# Mutating a nanobody against a YjgF-like protein

Our target is a YjgF-like protein from Agaricales.

Target sequence: MSTTPTQRHKTSNPYEDKFGYSRAVRKGPFIFVSGTTSIDTSSSSSSSGGTGKVLHPKSAYEQTLVIFSEIVLAIEALGGTKADVVRLRMFVKEEKDGEGVSRALKEFFGSVAPAATMVFGLGFVNPDMKVEIEADAVVL

Starting nanobody, numbered sequentially along its chain: QVQLVESGGGLVRTGGSLRLSCAASGSNLRILLVKWYRQAPGLQREWIATIILSGRAAYASSVEGRFTGSRENEETVYLYLNNLEPEDTAVYYCEVELYRKADDYWGQGTQVTVSS

The two are predicted to dock like this:
């Protein structure tokens, strides 16, 4: 039986350790990026669970750009590129936040044009979170 | 108009170090992420690093452990090249994505030459 090893990418995001999941997982050409929010892990510098503050708590647009950049970084850590993204699922707290998320999507991924879903009316683990996004990529 | 300027290239001996910079000019610019590439003569352009808004970075396996990206501020990103080898000789380019801009922007490149 021939198998392609599973690669897992973890970061210092405190939820990864707390809930036992990876930032991203690759199996063969497929990369799956976990639901990502705009939390600040830079001040902790380690997996010790620093502040975990939500960056840009008042702006869904800014949160989405942070999230997209984190998603790209996770994909690149597993050998993919931004252009390999084929699917986004965007979970948005309130309908009023949708314009900012849509604008960020167009600006960041407009040239890639992935399949995309946006869903409103969701609660998140931190009340300052307006957006959480998961992504799939295929590297060929 | 947005202008990117790479700098910090030069001639260095094997084992040496350089600091490259990528700076966006044009006022009120905020770098969302920077991708570093290099191109040796006769070879295709190679991605080597990405540095994102938070200062976190990812690296190609060919440079991981030797190159370190860091974010100076919203307009400037550095790439530290350590333990350089002759195989690292190339023109190094940065490509940036900016807030509120859909297009990618590239600089003209900076030459890095590593002598044996």

Every structure and binding outcome here is a computational prediction, and none has been measured.

## Step 1: I52T/A57T

Scoring I52T/A57T suggests much poorer binding than the starting design, our first baseline. In CDR2, the binder's I52 rests against target S69, E70 and L73, while its A57 only grazes L73. The variant has no reliable pose. A smaller, more polar threonine may cover that helix less well than isoleucine, but we cannot separate the two mutations.

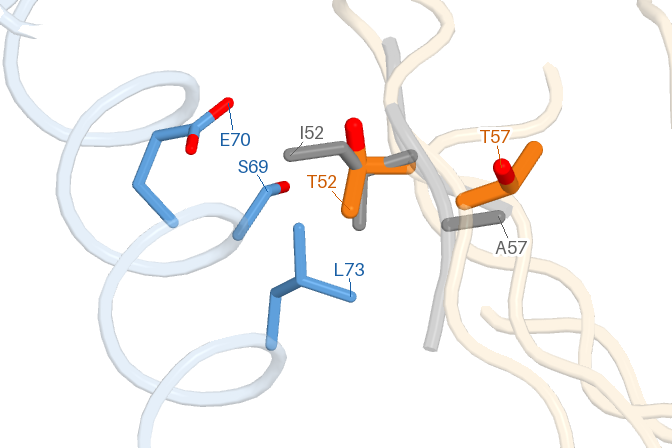
I52T/A57T beside target S69, E70 and L73, with old side chains gray, new ones orange and target residues blue. These views use one predicted model apiece and draw its polar contacts as dashes; the text goes by what most predictions agree on, which may be fewer bonds.

## Step 2: R30S/R56H

Predicted affinity after R30S/R56H stands far below the baseline. The binder's R30, in CDR1, forms a salt bridge with target E62. Its R56, in CDR2, forms another with target E70 and lies against T11 and L73. Neither serine nor histidine offers arginine's reach and dependable charge, which may be why no convincing complex emerges.

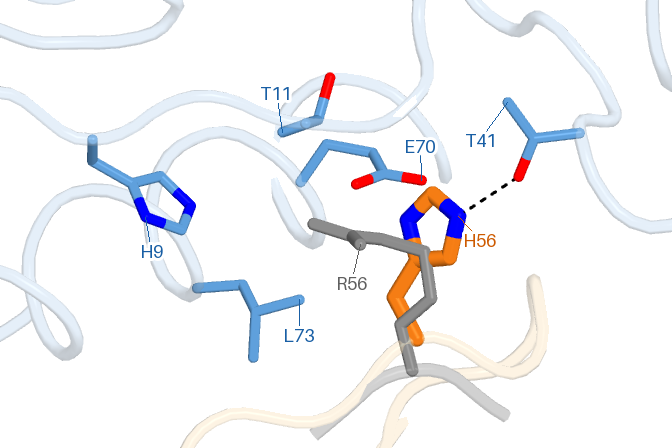
R56H with target T11, E70 and L73.

## Step 3: I52T/Y99R

For I52T/Y99R, modelled affinity is much lower, with no trustworthy pose. Besides changing the binder's I52, we remove its CDR3 tyrosine, which hydrogen-bonds to target E62 and leans on E62 and L65. Arginine could in principle pair with a glutamate, but it lacks the ring. Either mutation could be responsible.

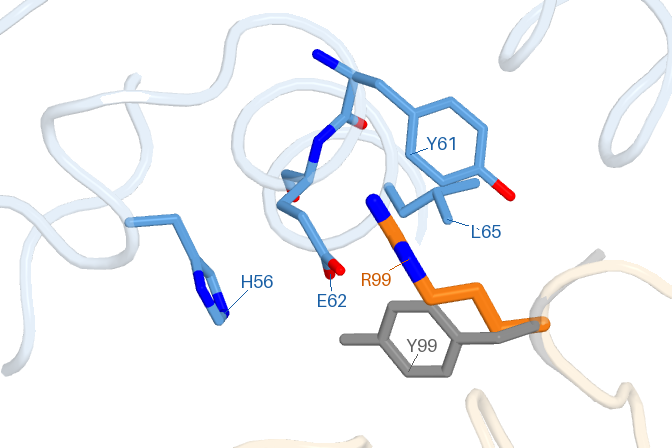
Y99R overlaid on the baseline pose, near target Y61, E62 and L65.

## Step 4: R100G

The predicted affinity of R100G comes out ahead. The binder's R100, in CDR3, lies against target Y61, but it also brings its positive charge close to target R103. Glycine gives up the packing and keeps the backbone hydrogen bond to Y61. Relief from repulsion probably outweighs the lost contact. R100G becomes the baseline.

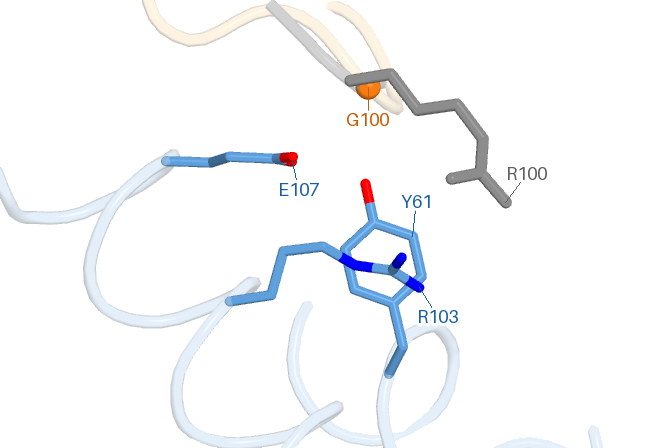
R100G with target Y61, R103 and E107.

## Step 5: A58N/K101R

A58N/K101R is expected to reduce binding. In CDR2, the binder's A58 sits against target L73, and asparagine keeps that contact while adding a hydrogen bond to the L73 backbone. At binder position 101, in CDR3, lysine and arginine both just brush target E107. These contacts alone don't explain the decline.

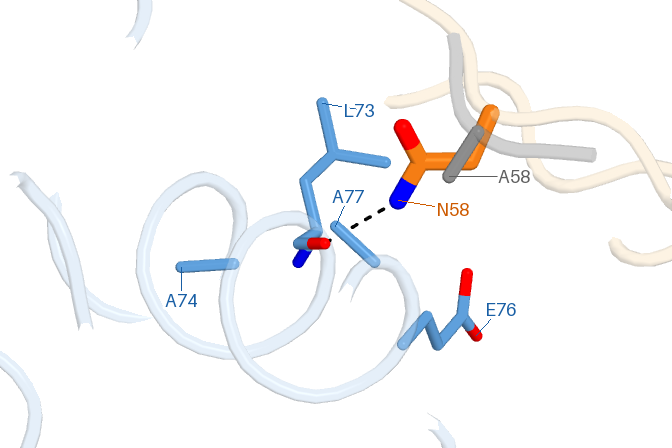
A58N with target L73, E76 and A77.

## Step 6: A58N

Scoring A58N by itself also suggests poorer binding, so the decline does not require K101R. The hydrogen bond to target L73 appears again. An amide must shed water to lie against a leucine, and one new bond may not repay that cost. We keep alanine.

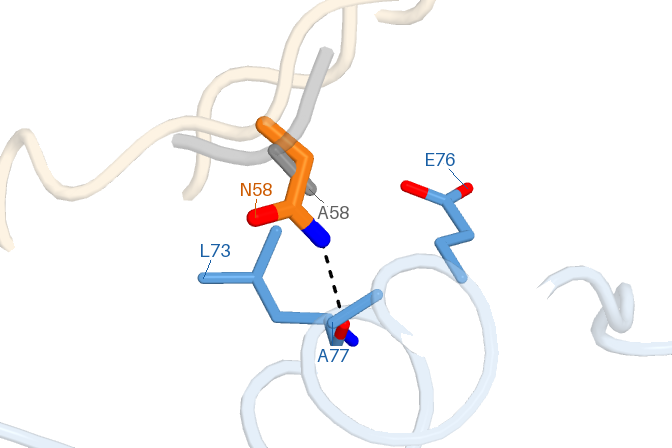
A58N beside target L73, E76 and A77.

## Step 7: E97T/D104I

Predicted affinity after E97T/D104I stands above the baseline. Both mutations remove negative charges from CDR3. The binder's E97 trades its salt bridge with target K82 for threonine packing against target F108. Its D104 has no steady partner, and isoleucine there only skims target K82. The binder's A102 also gains contact with target E107.

A less acidic loop may settle more easily beside that phenylalanine and glutamate, though neither mutation can claim the gain alone. We carry both forward.

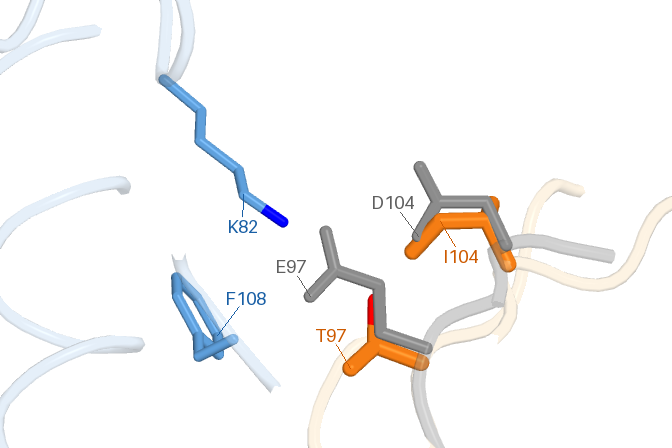
E97T/D104I with target K82 and F108.

## Step 8: T50S/S54L

For T50S/S54L, computed affinity is higher. In CDR2, serine at binder position 50 keeps the hydrogen bond to target E76 but loses threonine's packing on L73 and E76. At position 54, serine scarcely reaches target D40 and E70, whereas leucine nestles against the loop residues D40 and L55.

Elsewhere, the binder's L33 loses contact with target S69 and F108, and its R56 with target L73. The new loop contact may compensate, but the mutations are not tested separately. Both join the baseline.

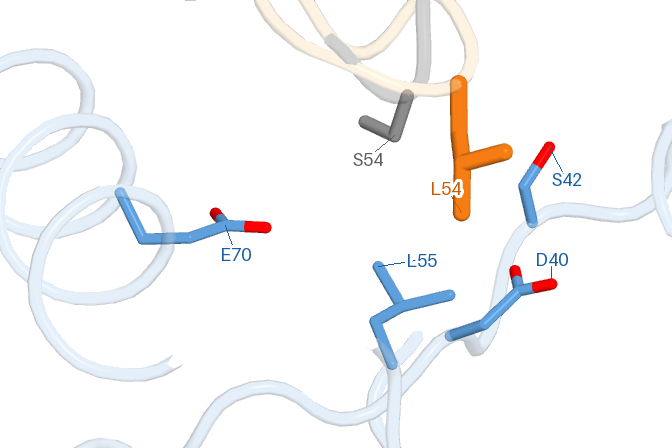
S54L with target D40, S42, L55 and E70.

## Step 9: S50T/L54T

The predicted affinity of S50T/L54T comes out about even. Threonine at binder position 50 regains its packing on target L73 and E76, and the lost contacts of the binder's L33 and R56 return. Threonine at 54 makes only glancing contact with target D40, L55 and E70. We seem to be exchanging loop contacts for helix contacts of similar worth. The baseline keeps S50 and L54.

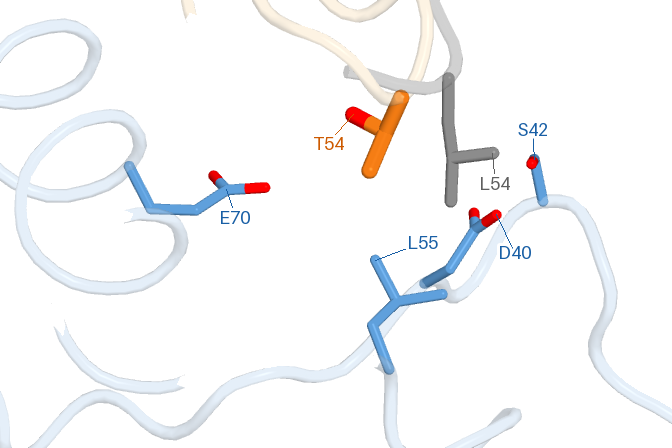
L54T with target D40, S42, L55 and E70.

## Step 10: R30Q/S50Y

R30Q/S50Y is expected to reduce binding sharply, and the model finds no dependable pose. Neutral glutamine cannot reproduce the salt bridge to target E62. Tyrosine puts a large ring where a small hydroxyl side chain meets target E76. Lost charge, crowding or both could account for this.

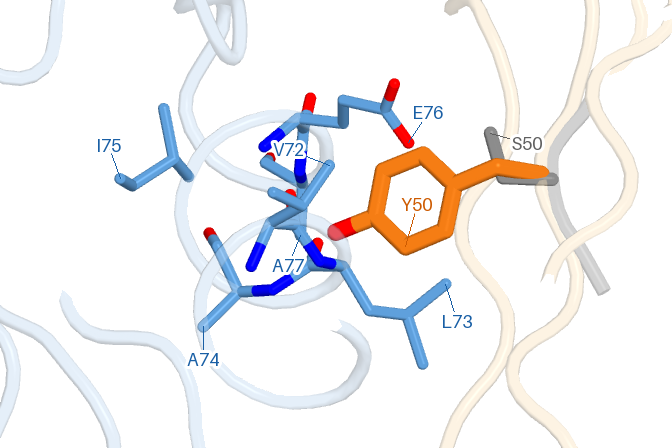
S50Y overlaid on the baseline pose, near target V72, L73, E76 and A77.

## Step 11: K35E/A57P

Scoring K35E/A57P suggests far poorer binding, with the complex left uncertain. The binder's K35, in CDR1, forms a salt bridge with target E76, so glutamate would turn attraction into repulsion. Proline at binder position 57, which barely meets target L73, could also distort the CDR2 backbone.

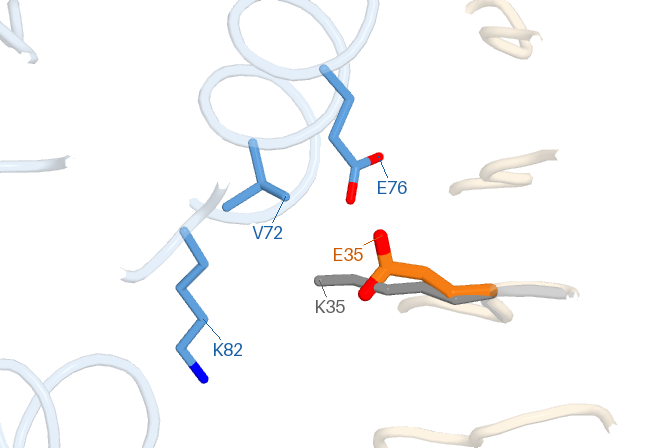
K35E overlaid on the baseline pose, near target V72, E76 and K82.

## Step 12: R30F/L53F

Predicted affinity after R30F/L53F stands far below the baseline, without a credible pose. Phenylalanine at binder position 30 has no charge to offer target E62. The binder's L53, in CDR2, lightly touches target L55, H56 and V66, and a rigid ring may not fit there. We cannot apportion the loss.

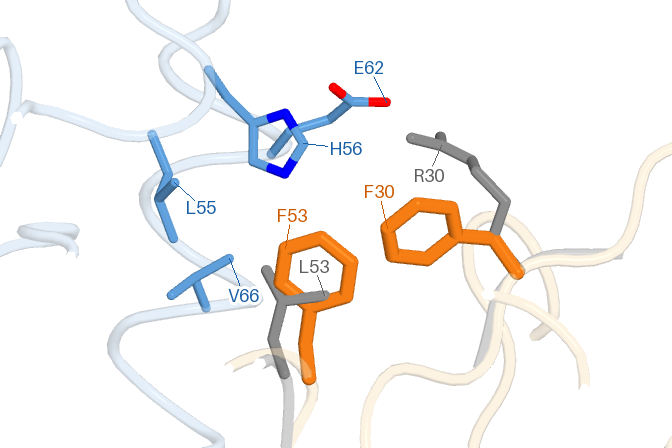
R30F/L53F overlaid on the baseline pose, near target L55, H56, E62 and V66.

## Step 13: K35T/I52L

For K35T/I52L, modelled affinity is much lower, and no pose is reliable. Threonine removes the charge that pairs with target E76. Leucine keeps isoleucine's hydrophobicity but branches differently, which could spoil the fit against target S69, E70 and L73. Either change might be enough.

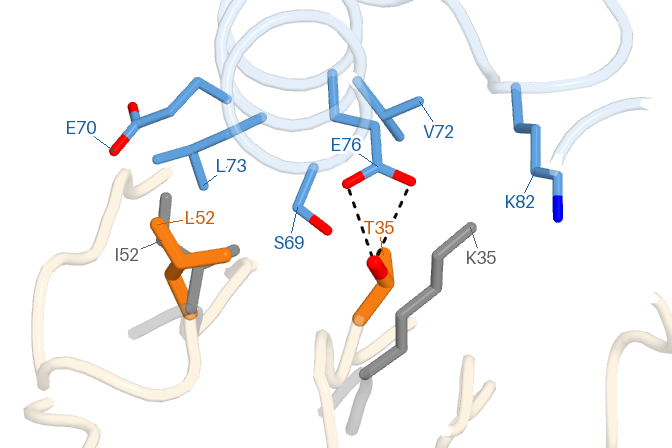
K35T/I52L with target S69, E70, L73 and E76.

## Step 14: A58N

On the current baseline, the predicted affinity of A58N comes out behind. The binder's alanine now touches both L73 and A77 of the target. Asparagine makes its hydrogen bond to the L73 backbone but loses A77, which fits a preference for something small and nonpolar here.

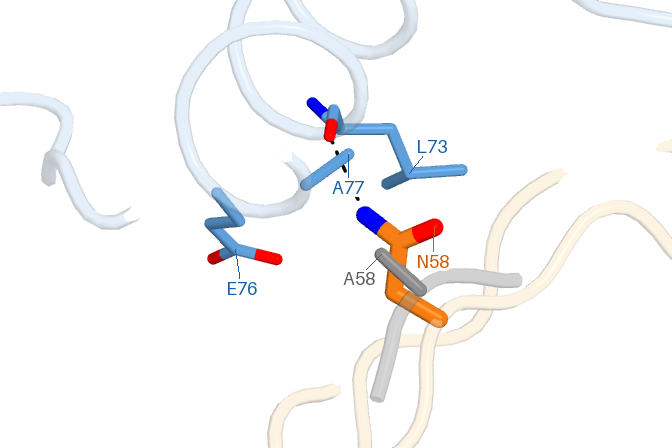
A58N near target L73, E76 and A77.

## Step 15: R30L/G100R

R30L/G100R is expected to reduce binding greatly, leaving no convincing complex. Leucine removes the salt bridge to target E62. Arginine at binder position 100, whose backbone bonds to target Y61, brings back the charge that sat near target R103. Both plausibly hurt.

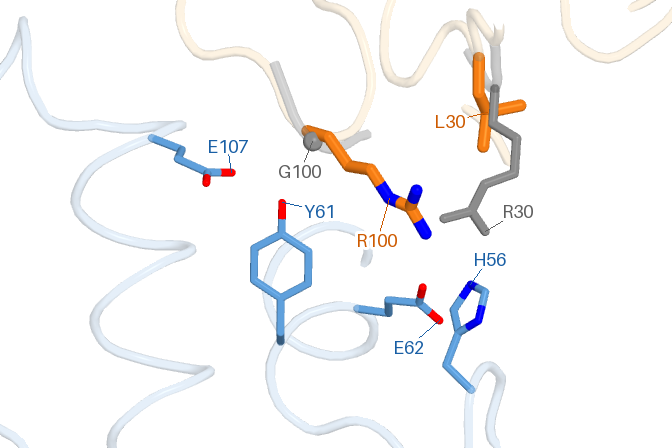
R30L/G100R with target H56, Y61, E62 and E107.

## Step 16: R56Q

Scoring R56Q suggests much poorer binding, with no dependable pose. This time a single mutation is responsible. Glutamine remains polar, but it is shorter and uncharged, so the salt bridge from the binder's R56 to target E70 is probably a key anchor.

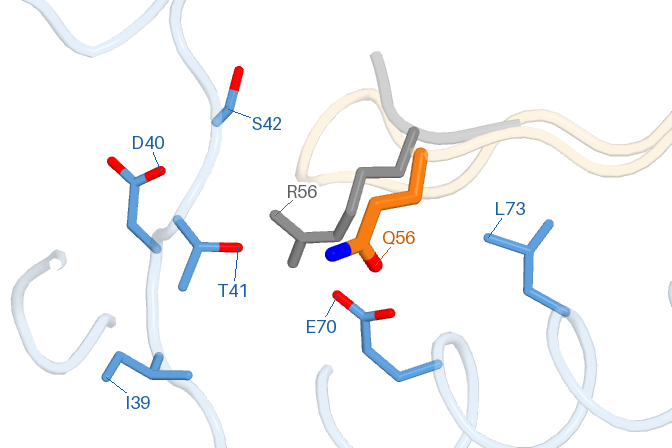
R56Q overlaid on the baseline pose, near target D40, T41, E70 and L73.

## Step 17: S50T/A58Y

Predicted affinity after S50T/A58Y stands far below the baseline. Tyrosine at binder position 58 hydrogen-bonds to target E70 and lies against E70 and L73, but the whole nanobody shifts. Threonine at 50 touches target L73 without bonding to E76. The binder's L54 gains contacts with target H56 and L65, while its R30, L32 and W47 lose target E62, S69 and E76, respectively.

Threonine at 50 is tolerated in earlier designs, so the bulky tyrosine is the likelier cause.

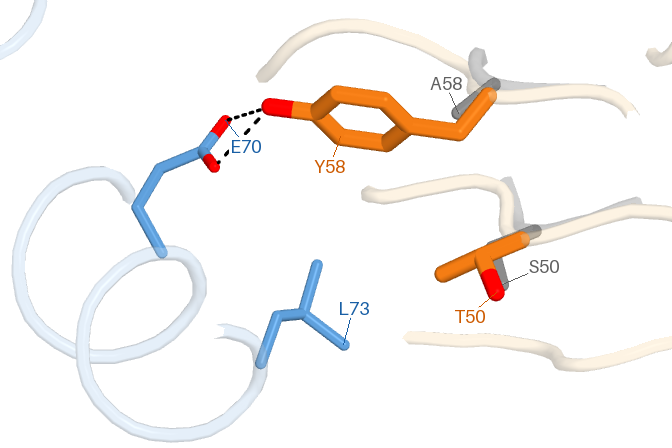
S50T/A58Y near target E70 and L73, with the old binder overlaid on the new pose.

## Step 18: A57E

For A57E, computed affinity is much lower, and the pose is uncertain. The binder's A57 hardly touches target L73, so its contacts don't explain this. Threonine and proline here also accompany large predicted losses, albeit with other mutations. Perhaps CDR2 needs alanine here to hold its shape.

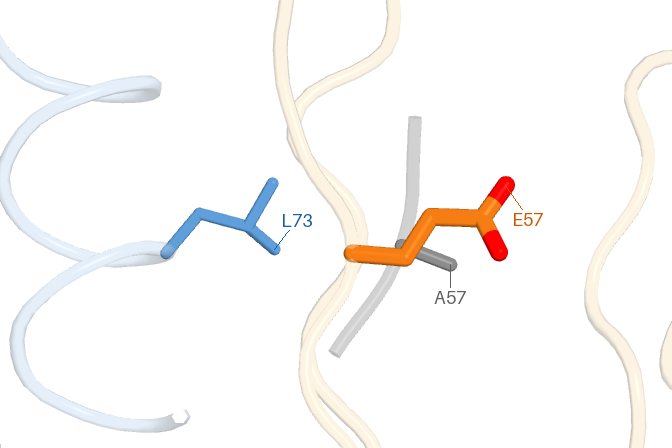
A57E overlaid on the baseline pose, near target L73.

## The resulting design

The best design carries T50S/S54L/E97T/R100G/D104I. Its interface is modelled with confidence, and it is predicted to bind far better than the start.

Final sequence: QVQLVESGGGLVRTGGSLRLSCAASGSNLRILLVKWYRQAPGLQREWIASIILLGRAAYASSVEGRFTGSRENEETVYLYLNNLEPEDTAVYYCEVTLYGKADIYWGQGTQVTVSS

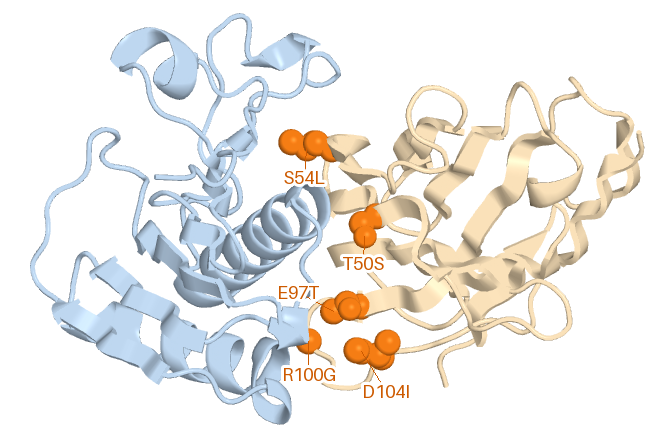
The final complex, with the target pale blue, the binder pale orange and the mutated side chains as orange spheres.

## What this target wants

The predictions favor positive partners for three target glutamates: binder R30 for E62, R56 for E70 and K35 for E76. Every variant that replaces one fares far worse, although only R56 is tested alone.

Around those charges, they favor close packing on the target's helices. Binder L32 covers target L65, V66, S69 and F108, I52 covers S69, E70 and L73, and W47 meets E76. Binder Y99 hydrogen-bonds to target H56 and rests on E62, L65 and V66.

Small side chains are preferred at several binder positions: alanine at 57 and 58, serine or threonine at 50 for target E76, and glycine at 100 beside target Y61. T97 with I104 is favored over the original acidic pair. L54 reaches the target's loop, although T54 with T50 does about as well.

The predictions argue against positive charge near target R103, glutamate at binder position 57, and larger polar side chains at 58, even when they add a hydrogen bond.